Biochemist: The target is an acyl-CoA thioesterase from Hyphomicrobiales: MTVTTERPSRDAFPAKTIQTLRYNDMDTAGHVNNAVYATLFEAGRVPLLYNPEQEMPPAGCHFSIVRLTINFLAETTWPGEVTIGTAVTRIGNSSADLFQAIFDGDRCCATAENVIVLTDSTTRKSTKLPDHARAWLQTLMLQEQG

The starting binder is an antibody Fv, numbered sequentially along each chain: VH: QVQLQESGPGLVKPSETLSLTCTVSGFSISNYFLHWVRQAPGKGLEWLGVIHSSGIIAYNTPFTSRLTISVDTSKNQFSLKLSSVTAADTAVYYCARQLLLALDHWGQGTLVTVSS VL: EIVLTQSPDFQSVTPKEKVTITCRASQSVGSYLHWYQQKPDQSPKLLIKHASTLESGIPSRFSGSGSGTDFTLTINSLEAEDAATYYCQQFYRLPFTFGQGTKLEIK

Here is the predicted structure of the unmutated complex.
């Protein structure tokens, strides 16, 4: 029996982003370059964190990534598209934990664990998540398998 | 003035695909999350899903296998396709705009009937 | 999924009366609950956002209160045009959900 947090299903993620793979994303072995996975994960989280109509990031602030762990689980090749699932797993006082996965069809190819911190752009110190930012992140909480 | 307008066929046969387009004016869809909501005759509102032009999509759980929402920023439009329809999919379909965490503007709605 | 249960499902009301509609969430939604009004043959209209903030252009006879799991929409002096169906909606966690609706009719 497969542990969902190790190899999650794509339906567990509240938000998904579709990206088309490019030939230039391939390494010499014909598979998606490991470094490209980081860029794909970024494409999944940036639109959620930098979204003016949600007032994200909060005025005078930005998000710093303080930890990113990527697990490479299966190979993916061009041509095609991948689905990037993004969810929140914990909301702290000034930080949030994100969990992401990349899918080729239903096959989970990679996962990522992120820690982000809301940072005051002037003082360069962490700052409390305001209520609207917390509320937005709350909408993105990882869905439990039923 | 902010306006949203649903369009598409009013009659769809069972097992076929329901296809609708929402055309907006008074704002650029690239700046907003955009939603589909439906209402079966005499019933309540049912949230279907949301899209953002950045590629972010979320669907309500019962629809994850049948629903596709897409956006065309060049036409200021977004669309809904619902495959394998049955009579249970007969409803008025609404498109709506999200501002912050609320649906502040809605289209007029369009009735789609699923019938043989 | 967060289930919203409204009460009552239906109410016949007299103009000038105070009307109260409740919405109970199956788990806390903080203050991220909204109220919509849908008049017959019309699309829904946002009335109250974030539990208690009146949307621009909505008459002051409408008010909202509550947080967590229990929310109330109040119409302090009902007018004939308030005959409609009222829906609560949580915007706290995907998938977003609506209550089943409360229909108000004029006696």
């Amino acid at each position: 029996m497969t542990v969902t947090t190790e190899r999650p299903s794509r339906d567990a993620f509240p938000a998904k982003t579709i990206q088309t793979l490019r030939y230039n994303d391939m390494d010499t072995a014909g598979h998606v370059n490991n470094a490209v996975y980081a860029t794909l994960f970024e494409a999944g989280r940036v639109p959620l964190l930098y979204n003016p109509e949600q007032e994200m990031p909060p005025a005078g602030c930005h998000f710093s990534i303080v930890r990113l762990t990527i697990n490479f689980l299966a190979e993916t090749t061009w041509p095609g598209e991948v689905t990037i699932g993004t969810a929140v797993t914990r909301i702290g006082n000034s930080s949030a934990d994100l969990f992401q996965a990349i899918f080729d069809g239903d096959r989970c190819c990679a996962t990522a664990e992120n820690v982000i911190v809301l940072t005051d752009s002037t003082t360069r110190k962490s700052t409390k998540l305001p209520d609207h930012a917390r509320a937005w992140l709350q909408t993105l909480m990882l869905q439990e398998q039923g | 003035q902010v306006q949203l307008q649903e369009s598409g066929p009013g009659l769809v046969k069972p097992s076929e695909t329901l296809s609708l387009t929402c055309t907006v004016s008074g704002f650029s869809i690239s700046n907003y999350f955009l939603h589909w909501v439906r209402q079966a005759p005499g019933k309540g509102l049912e949230w279907l899903g949301v899209i953002h032009s950045s590629g972010i999509i979320a669907y309500n759980t019962p629809f994850t296998s049948r629903l596709t929402i897409s956006v065309d920023t060049s036409k200021n439009q977004f669309s809904l396709k619902l495959s394998s329809v049955t009579a249970a999919d007969t409803a008025v379909y609404y498109c709506a705009r999200q501002l912050l965490l609320a649906l502040d503007h809605w289209g007029q709605g369009t009735l789609v009937t699923v019938s043989s | 999924e967060i289930v919203l249960t409204q009460s009552p499902d239906f109410q016949s009301v007299t103009p000038k009366e105070k009307v109260t509609i409740t919405c109970r969430a199956s788990q806390s939604v903080g203050s991220y609950l909204h109220w919509y009004q849908q008049k017959p043959d019309q699309s829904p209209k946002l009335l109250i956002k974030h539990a208690s903030t009146l949307e621009s252009g909505i008459p002051s006879r409408f008010s909202g209160s509550g947080s967590g799991t229990d929310f109330t929409l109040t119409i302090n002096s009902l007018e004939a045009e308030d005959a409609a169906t009222y829906y609560c909606q949580q915007f706290y966690r995907l998938p977003f959900t609506f209550g089943q609706g409360t229909k108000l009719e004029i006696k």

Where does it sit?

Structural biologist: Across helices around target Pro47 and Trp136, nearby loops, and a strand at target Lys16. The structures and binding effects are computational predictions, not experimental measurements.

Biochemist: Is the heavy leucine 100 to asparagine design predicted to bind more strongly?

Structural biologist: No, it is predicted to bind more weakly. In CDR-H3, leucine rests against target Gln54 and Glu55, its backbone hydrogen-bonding to the former. Asparagine only grazes target Glu53, so a short polar side chain seems a poor fit.

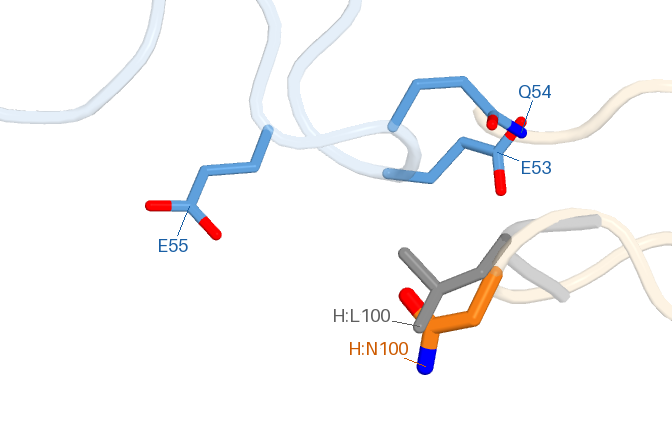
Heavy leucine 100 (gray) to asparagine (orange), with target Glu53, Gln54 and Glu55 in blue. Only one of the repeated predictions is pictured each time, with dashes for its possible hydrogen bonds; only those that persist from model to model count as bonds in the text.

Biochemist: Does heavy leucine 101 to serine improve binding?

Structural biologist: No, predicted binding is far worse. This CDR-H3 leucine covers target Ala135 and Trp136. With serine the antibody cannot be placed reliably, perhaps because that hydrophobic contact anchors it.

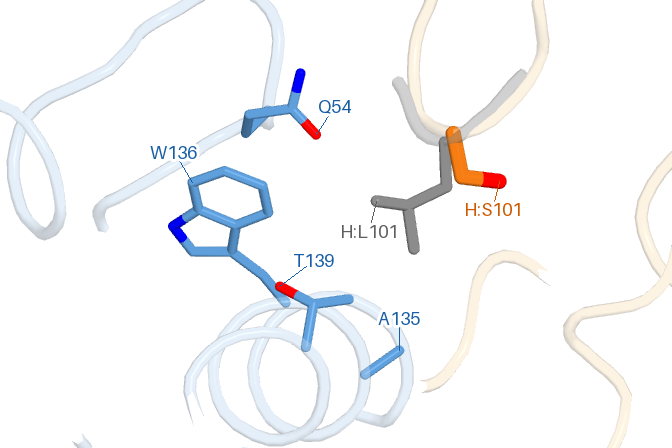
Heavy leucine 101 to serine, overlaid on the earlier pose, near target Ala135 and Trp136.

Biochemist: Do heavy serine 54 to valine, heavy leucine 100 to isoleucine and light leucine 94 to proline together improve or spoil binding?

Structural biologist: They are predicted to spoil it badly, leaving no dependable pose. The original residues touch target Pro47, Gln54 and Pro14, respectively. Light Leu94 also shares a backbone hydrogen bond with target Thr139, which proline might disrupt, but no mutation can be blamed individually.

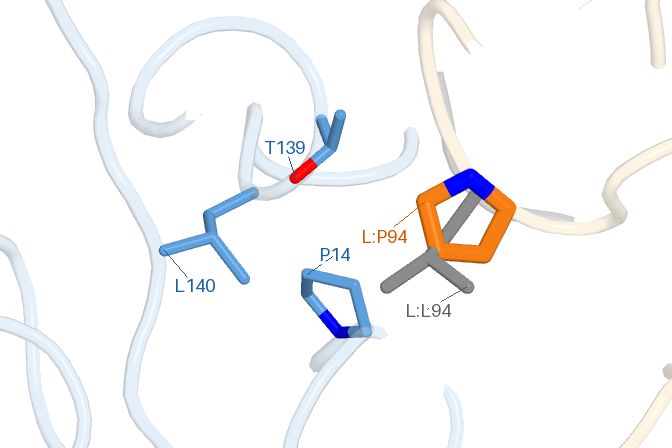
Light leucine 94 to proline, overlaid on the earlier pose, near target Pro14 and Thr139.

Biochemist: Would heavy tyrosine 32 to phenylalanine hurt binding?

Structural biologist: No, no real effect is expected. This CDR-H1 ring goes from brushing target Glu53 to lying against it, without evident benefit. The starting design remains the current lead.

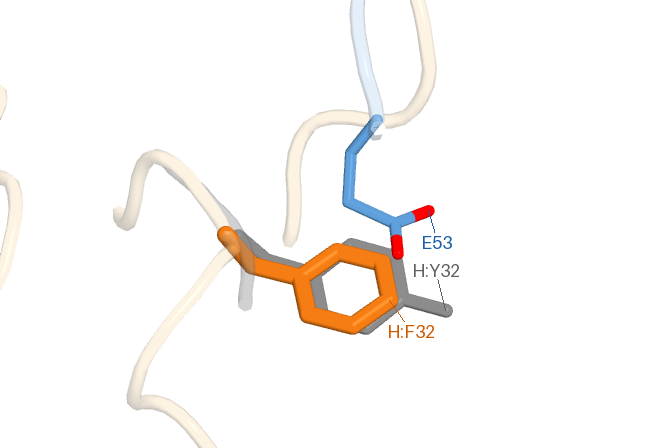
Heavy tyrosine 32 to phenylalanine, beside target Glu53.

Biochemist: Tell me whether heavy phenylalanine 33 to tyrosine, heavy isoleucine 57 to phenylalanine and heavy leucine 99 to serine leave binding better or worse.

Structural biologist: Far better, by prediction, making this the current lead. In CDR-H1, heavy Tyr33 still meets target Gln54 and Trp136 and now hydrogen-bonds to target Asn51. In CDR-H2, heavy Phe57 keeps the backbone bond to target Lys16 and lays its ring along target Lys16, Thr17 and Ile18. Heavy Gly55 and Ile56 also gain contact with target Thr17. Heavy position 99 makes no lasting contact either way. This design alone cannot divide the credit.

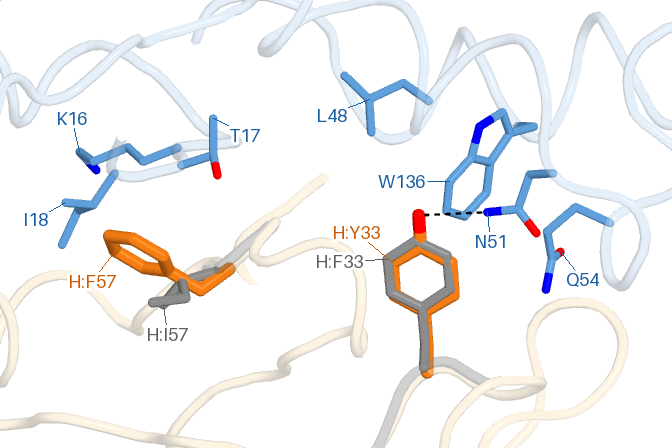
Heavy phenylalanine 33 to tyrosine and isoleucine 57 to phenylalanine, with target Lys16, Thr17, Ile18, Asn51 and Trp136.

Biochemist: Is heavy phenylalanine 57 to tyrosine predicted to strengthen binding?

Structural biologist: No, it appears comparable, so phenylalanine stays. Both rings lie along the same target strand and keep the backbone bond; the hydroxyl seems to add nothing.

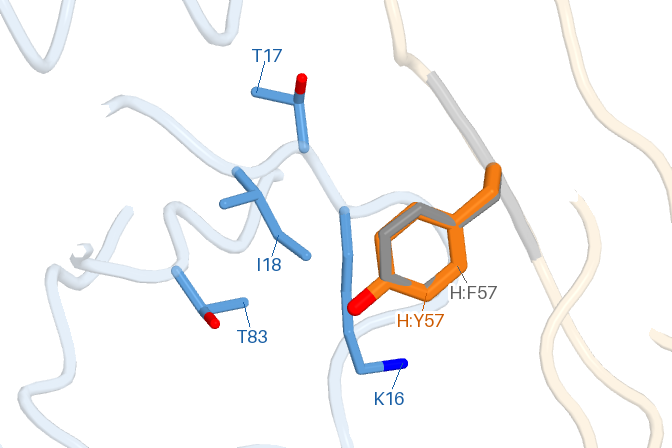
Heavy phenylalanine 57 to tyrosine, with target Lys16, Thr17 and Ile18.

Biochemist: Does light tyrosine 92 to arginine make it bind better?

Structural biologist: No, computed binding is far worse. Either residue at this CDR-L3 position touches and hydrogen-bonds to target Gln138 and pairs backbones with target Thr139. The contacts don't explain the loss.

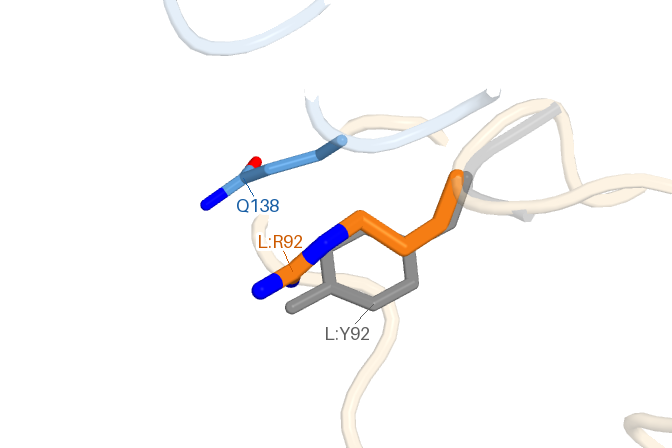
Light tyrosine 92 to arginine, beside target Gln138.

Biochemist: Does heavy alanine 102 to asparagine tend to improve or spoil binding?

Structural biologist: It improves predicted binding and joins the current lead. Neither residue steadily contacts the target from this CDR-H3 position, but heavy Gln98 gains a hydrogen bond to target Gln54, suggesting an indirect effect on the loop.

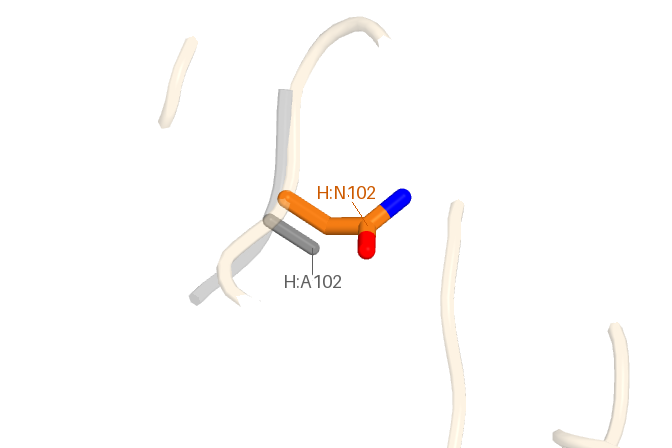
Heavy alanine 102 to asparagine, with no target residue near enough to draw.

Biochemist: Would heavy histidine 52 to leucine, heavy phenylalanine 57 to arginine and heavy leucine 101 to isoleucine hurt?

Structural biologist: Yes, they are predicted to hurt greatly, and the pose becomes uncertain. In the current lead, heavy His52 in CDR-H2 hydrogen-bonds to target Asn51, heavy Phe57 covers the target strand, and heavy Leu101 meets target Ala135 and Trp136. Disturbing any of these could be responsible.

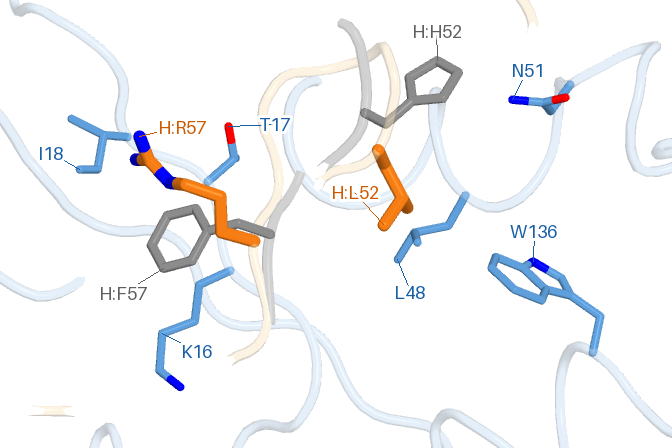
Heavy histidine 52 to leucine and phenylalanine 57 to arginine, overlaid on the earlier pose, near target Lys16, Ile18 and Asn51.

Biochemist: Tell me whether heavy leucine 101 to tyrosine is better or worse than the current lead.

Structural biologist: Worse, as modelled. Tyrosine trades contact with target Ala135 and Trp136 for contact with target His132 and a hydrogen bond to its backbone. That apparently cannot replace leucine's hydrophobic fit.

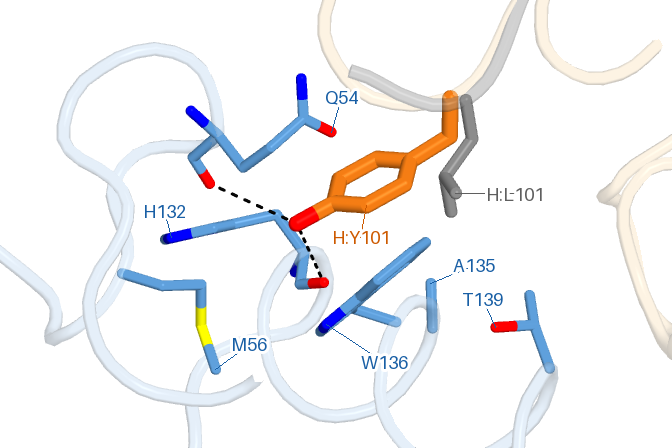
Heavy leucine 101 to tyrosine, with target His132, Ala135 and Trp136.

Biochemist: Is a design with heavy asparagine 31 to arginine, light leucine 94 to tyrosine and light phenylalanine 96 to lysine predicted to bind more strongly?

Structural biologist: No, far more weakly in the prediction. In CDR-H1, heavy Arg31 turns a glancing contact with target Glu53 into a salt bridge. In CDR-L3, however, light Tyr94 loses the backbone bond to target Thr139, and light Lys96 scarcely reaches that threonine, which phenylalanine covered. Those losses may outweigh the bridge, though the effects aren't separated.

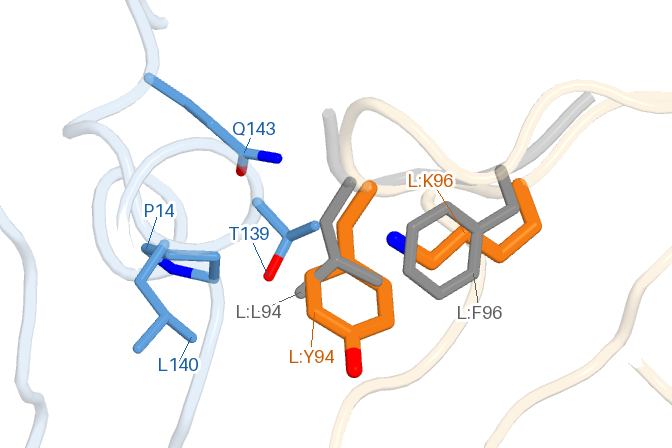
Light leucine 94 to tyrosine and phenylalanine 96 to lysine, with target Pro14, Thr139 and Gln143.

Biochemist: Does heavy alanine 58 to methionine make it bind better?

Structural biologist: No, predicted binding stays about the same, so alanine remains. From CDR-H2, alanine just brushes target Pro14, whereas methionine lies against target Pro14, Ala15, Trp136 and Leu140. Other heavy contacts appear too, but light Tyr92, Arg93 and Leu94 lose hydrogen bonds, possibly cancelling the gain.

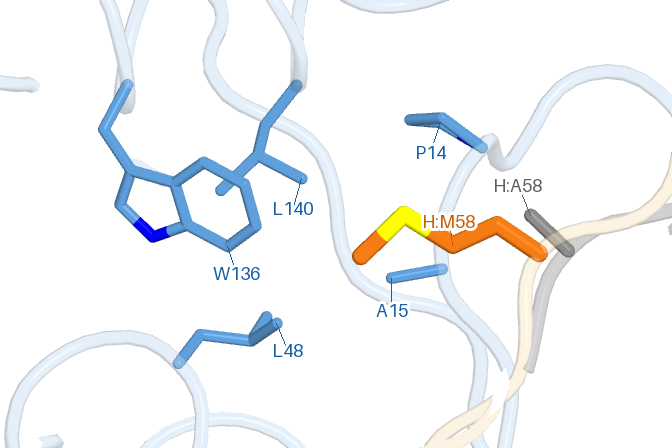
Heavy alanine 58 to methionine, with target Pro14, Ala15, Trp136 and Leu140.

Biochemist: Does heavy leucine 100 to lysine improve or spoil binding?

Structural biologist: It is expected to improve it, and joins the current lead. Like leucine, lysine lies against target Glu55, but it adds a salt bridge there and hydrogen bonds to target Gln54 and the backbone of target Glu53. Its length and charge probably suit this acidic patch. Elsewhere, heavy framework Thr64 gains a hydrogen bond to target Asp11, while heavy Tyr32 and Gln98 lose theirs to target Glu53 and Gln54.

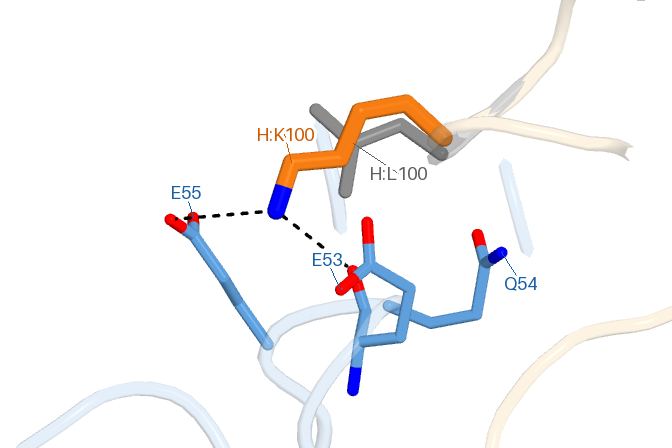
Heavy leucine 100 to lysine, with target Glu53, Gln54 and Glu55.

Biochemist: Would heavy phenylalanine 57 to isoleucine hurt?

Structural biologist: Yes, it is predicted to hurt greatly. Isoleucine keeps its contacts with target Lys16 but misses target Thr17 and Ile18, and heavy Gly55 and Thr64 lose their hydrogen bonds. This reversal isolates one of the earlier combined mutations and suggests that the ring matters.

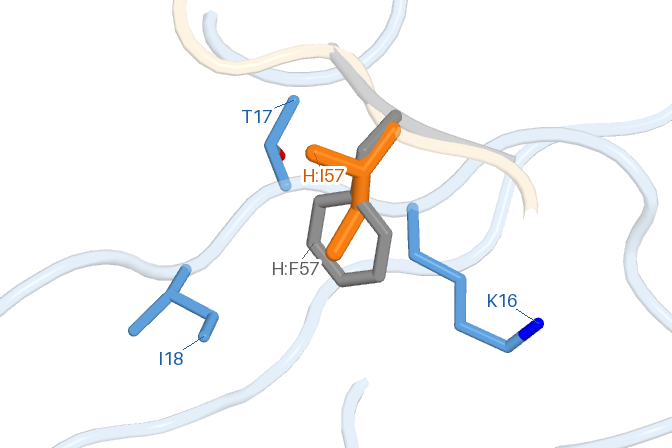
Heavy phenylalanine 57 to isoleucine, with target Lys16, Thr17 and Ile18.

Biochemist: Tell me whether heavy serine 54 to leucine leaves binding better or worse.

Structural biologist: Worse, by prediction. Both residues touch target Pro47 from CDR-H2, so the contacts offer no clear reason.

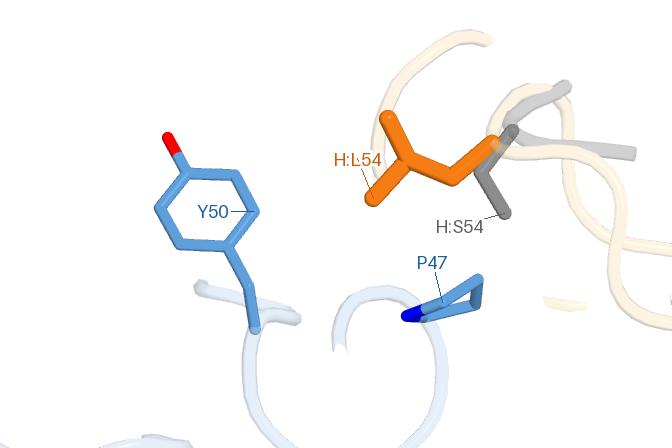
Heavy serine 54 to leucine, with target Pro47 and Tyr50.

Biochemist: Which design is best overall?

Structural biologist: The one carrying heavy Tyr33, Phe57, Ser99, Lys100 and Asn102, with the light chain unchanged. Its interface is confidently modelled, and it is predicted to bind far better than the start: VH: QVQLQESGPGLVKPSETLSLTCTVSGFSISNYYLHWVRQAPGKGLEWLGVIHSSGIFAYNTPFTSRLTISVDTSKNQFSLKLSSVTAADTAVYYCARQSKLNLDHWGQGTLVTVSS VL: EIVLTQSPDFQSVTPKEKVTITCRASQSVGSYLHWYQQKPDQSPKLLIKHASTLESGIPSRFSGSGSGTDFTLTINSLEAEDAATYYCQQFYRLPFTFGQGTKLEIK

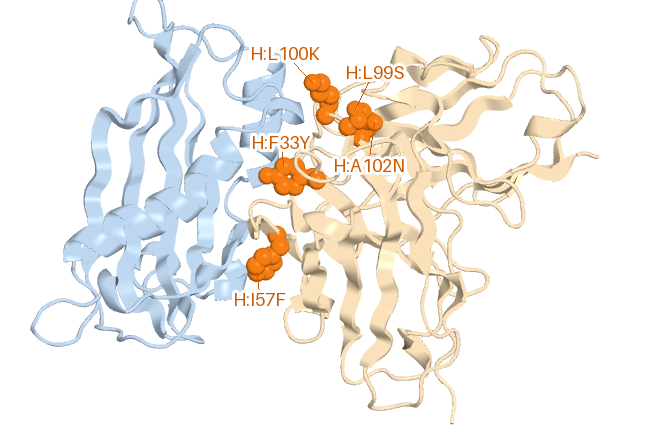
The whole final complex, target pale blue and binder pale orange, with side chains that differ from the start as orange spheres.

Biochemist: What does this target want from a binder?

Structural biologist: The predictions favor an aromatic ring at heavy 57 along target Lys16 to Ile18, leucine at heavy 101 against target Ala135 and Trp136, and a long, positive side chain at heavy 100 beside target Glu55. Heavy Asn102 seems to help indirectly; heavy Tyr33 and Ser99 have no individual evidence. They also favor keeping light Tyr92, Leu94 and Phe96 around target Gln138 and Thr139. They disfavor serine or tyrosine at heavy 101, asparagine at heavy 100, isoleucine at heavy 57, leucine at heavy 54 and arginine at light 92. Extra contacts seem to bring no gain when they cost the light chain its hydrogen bonds.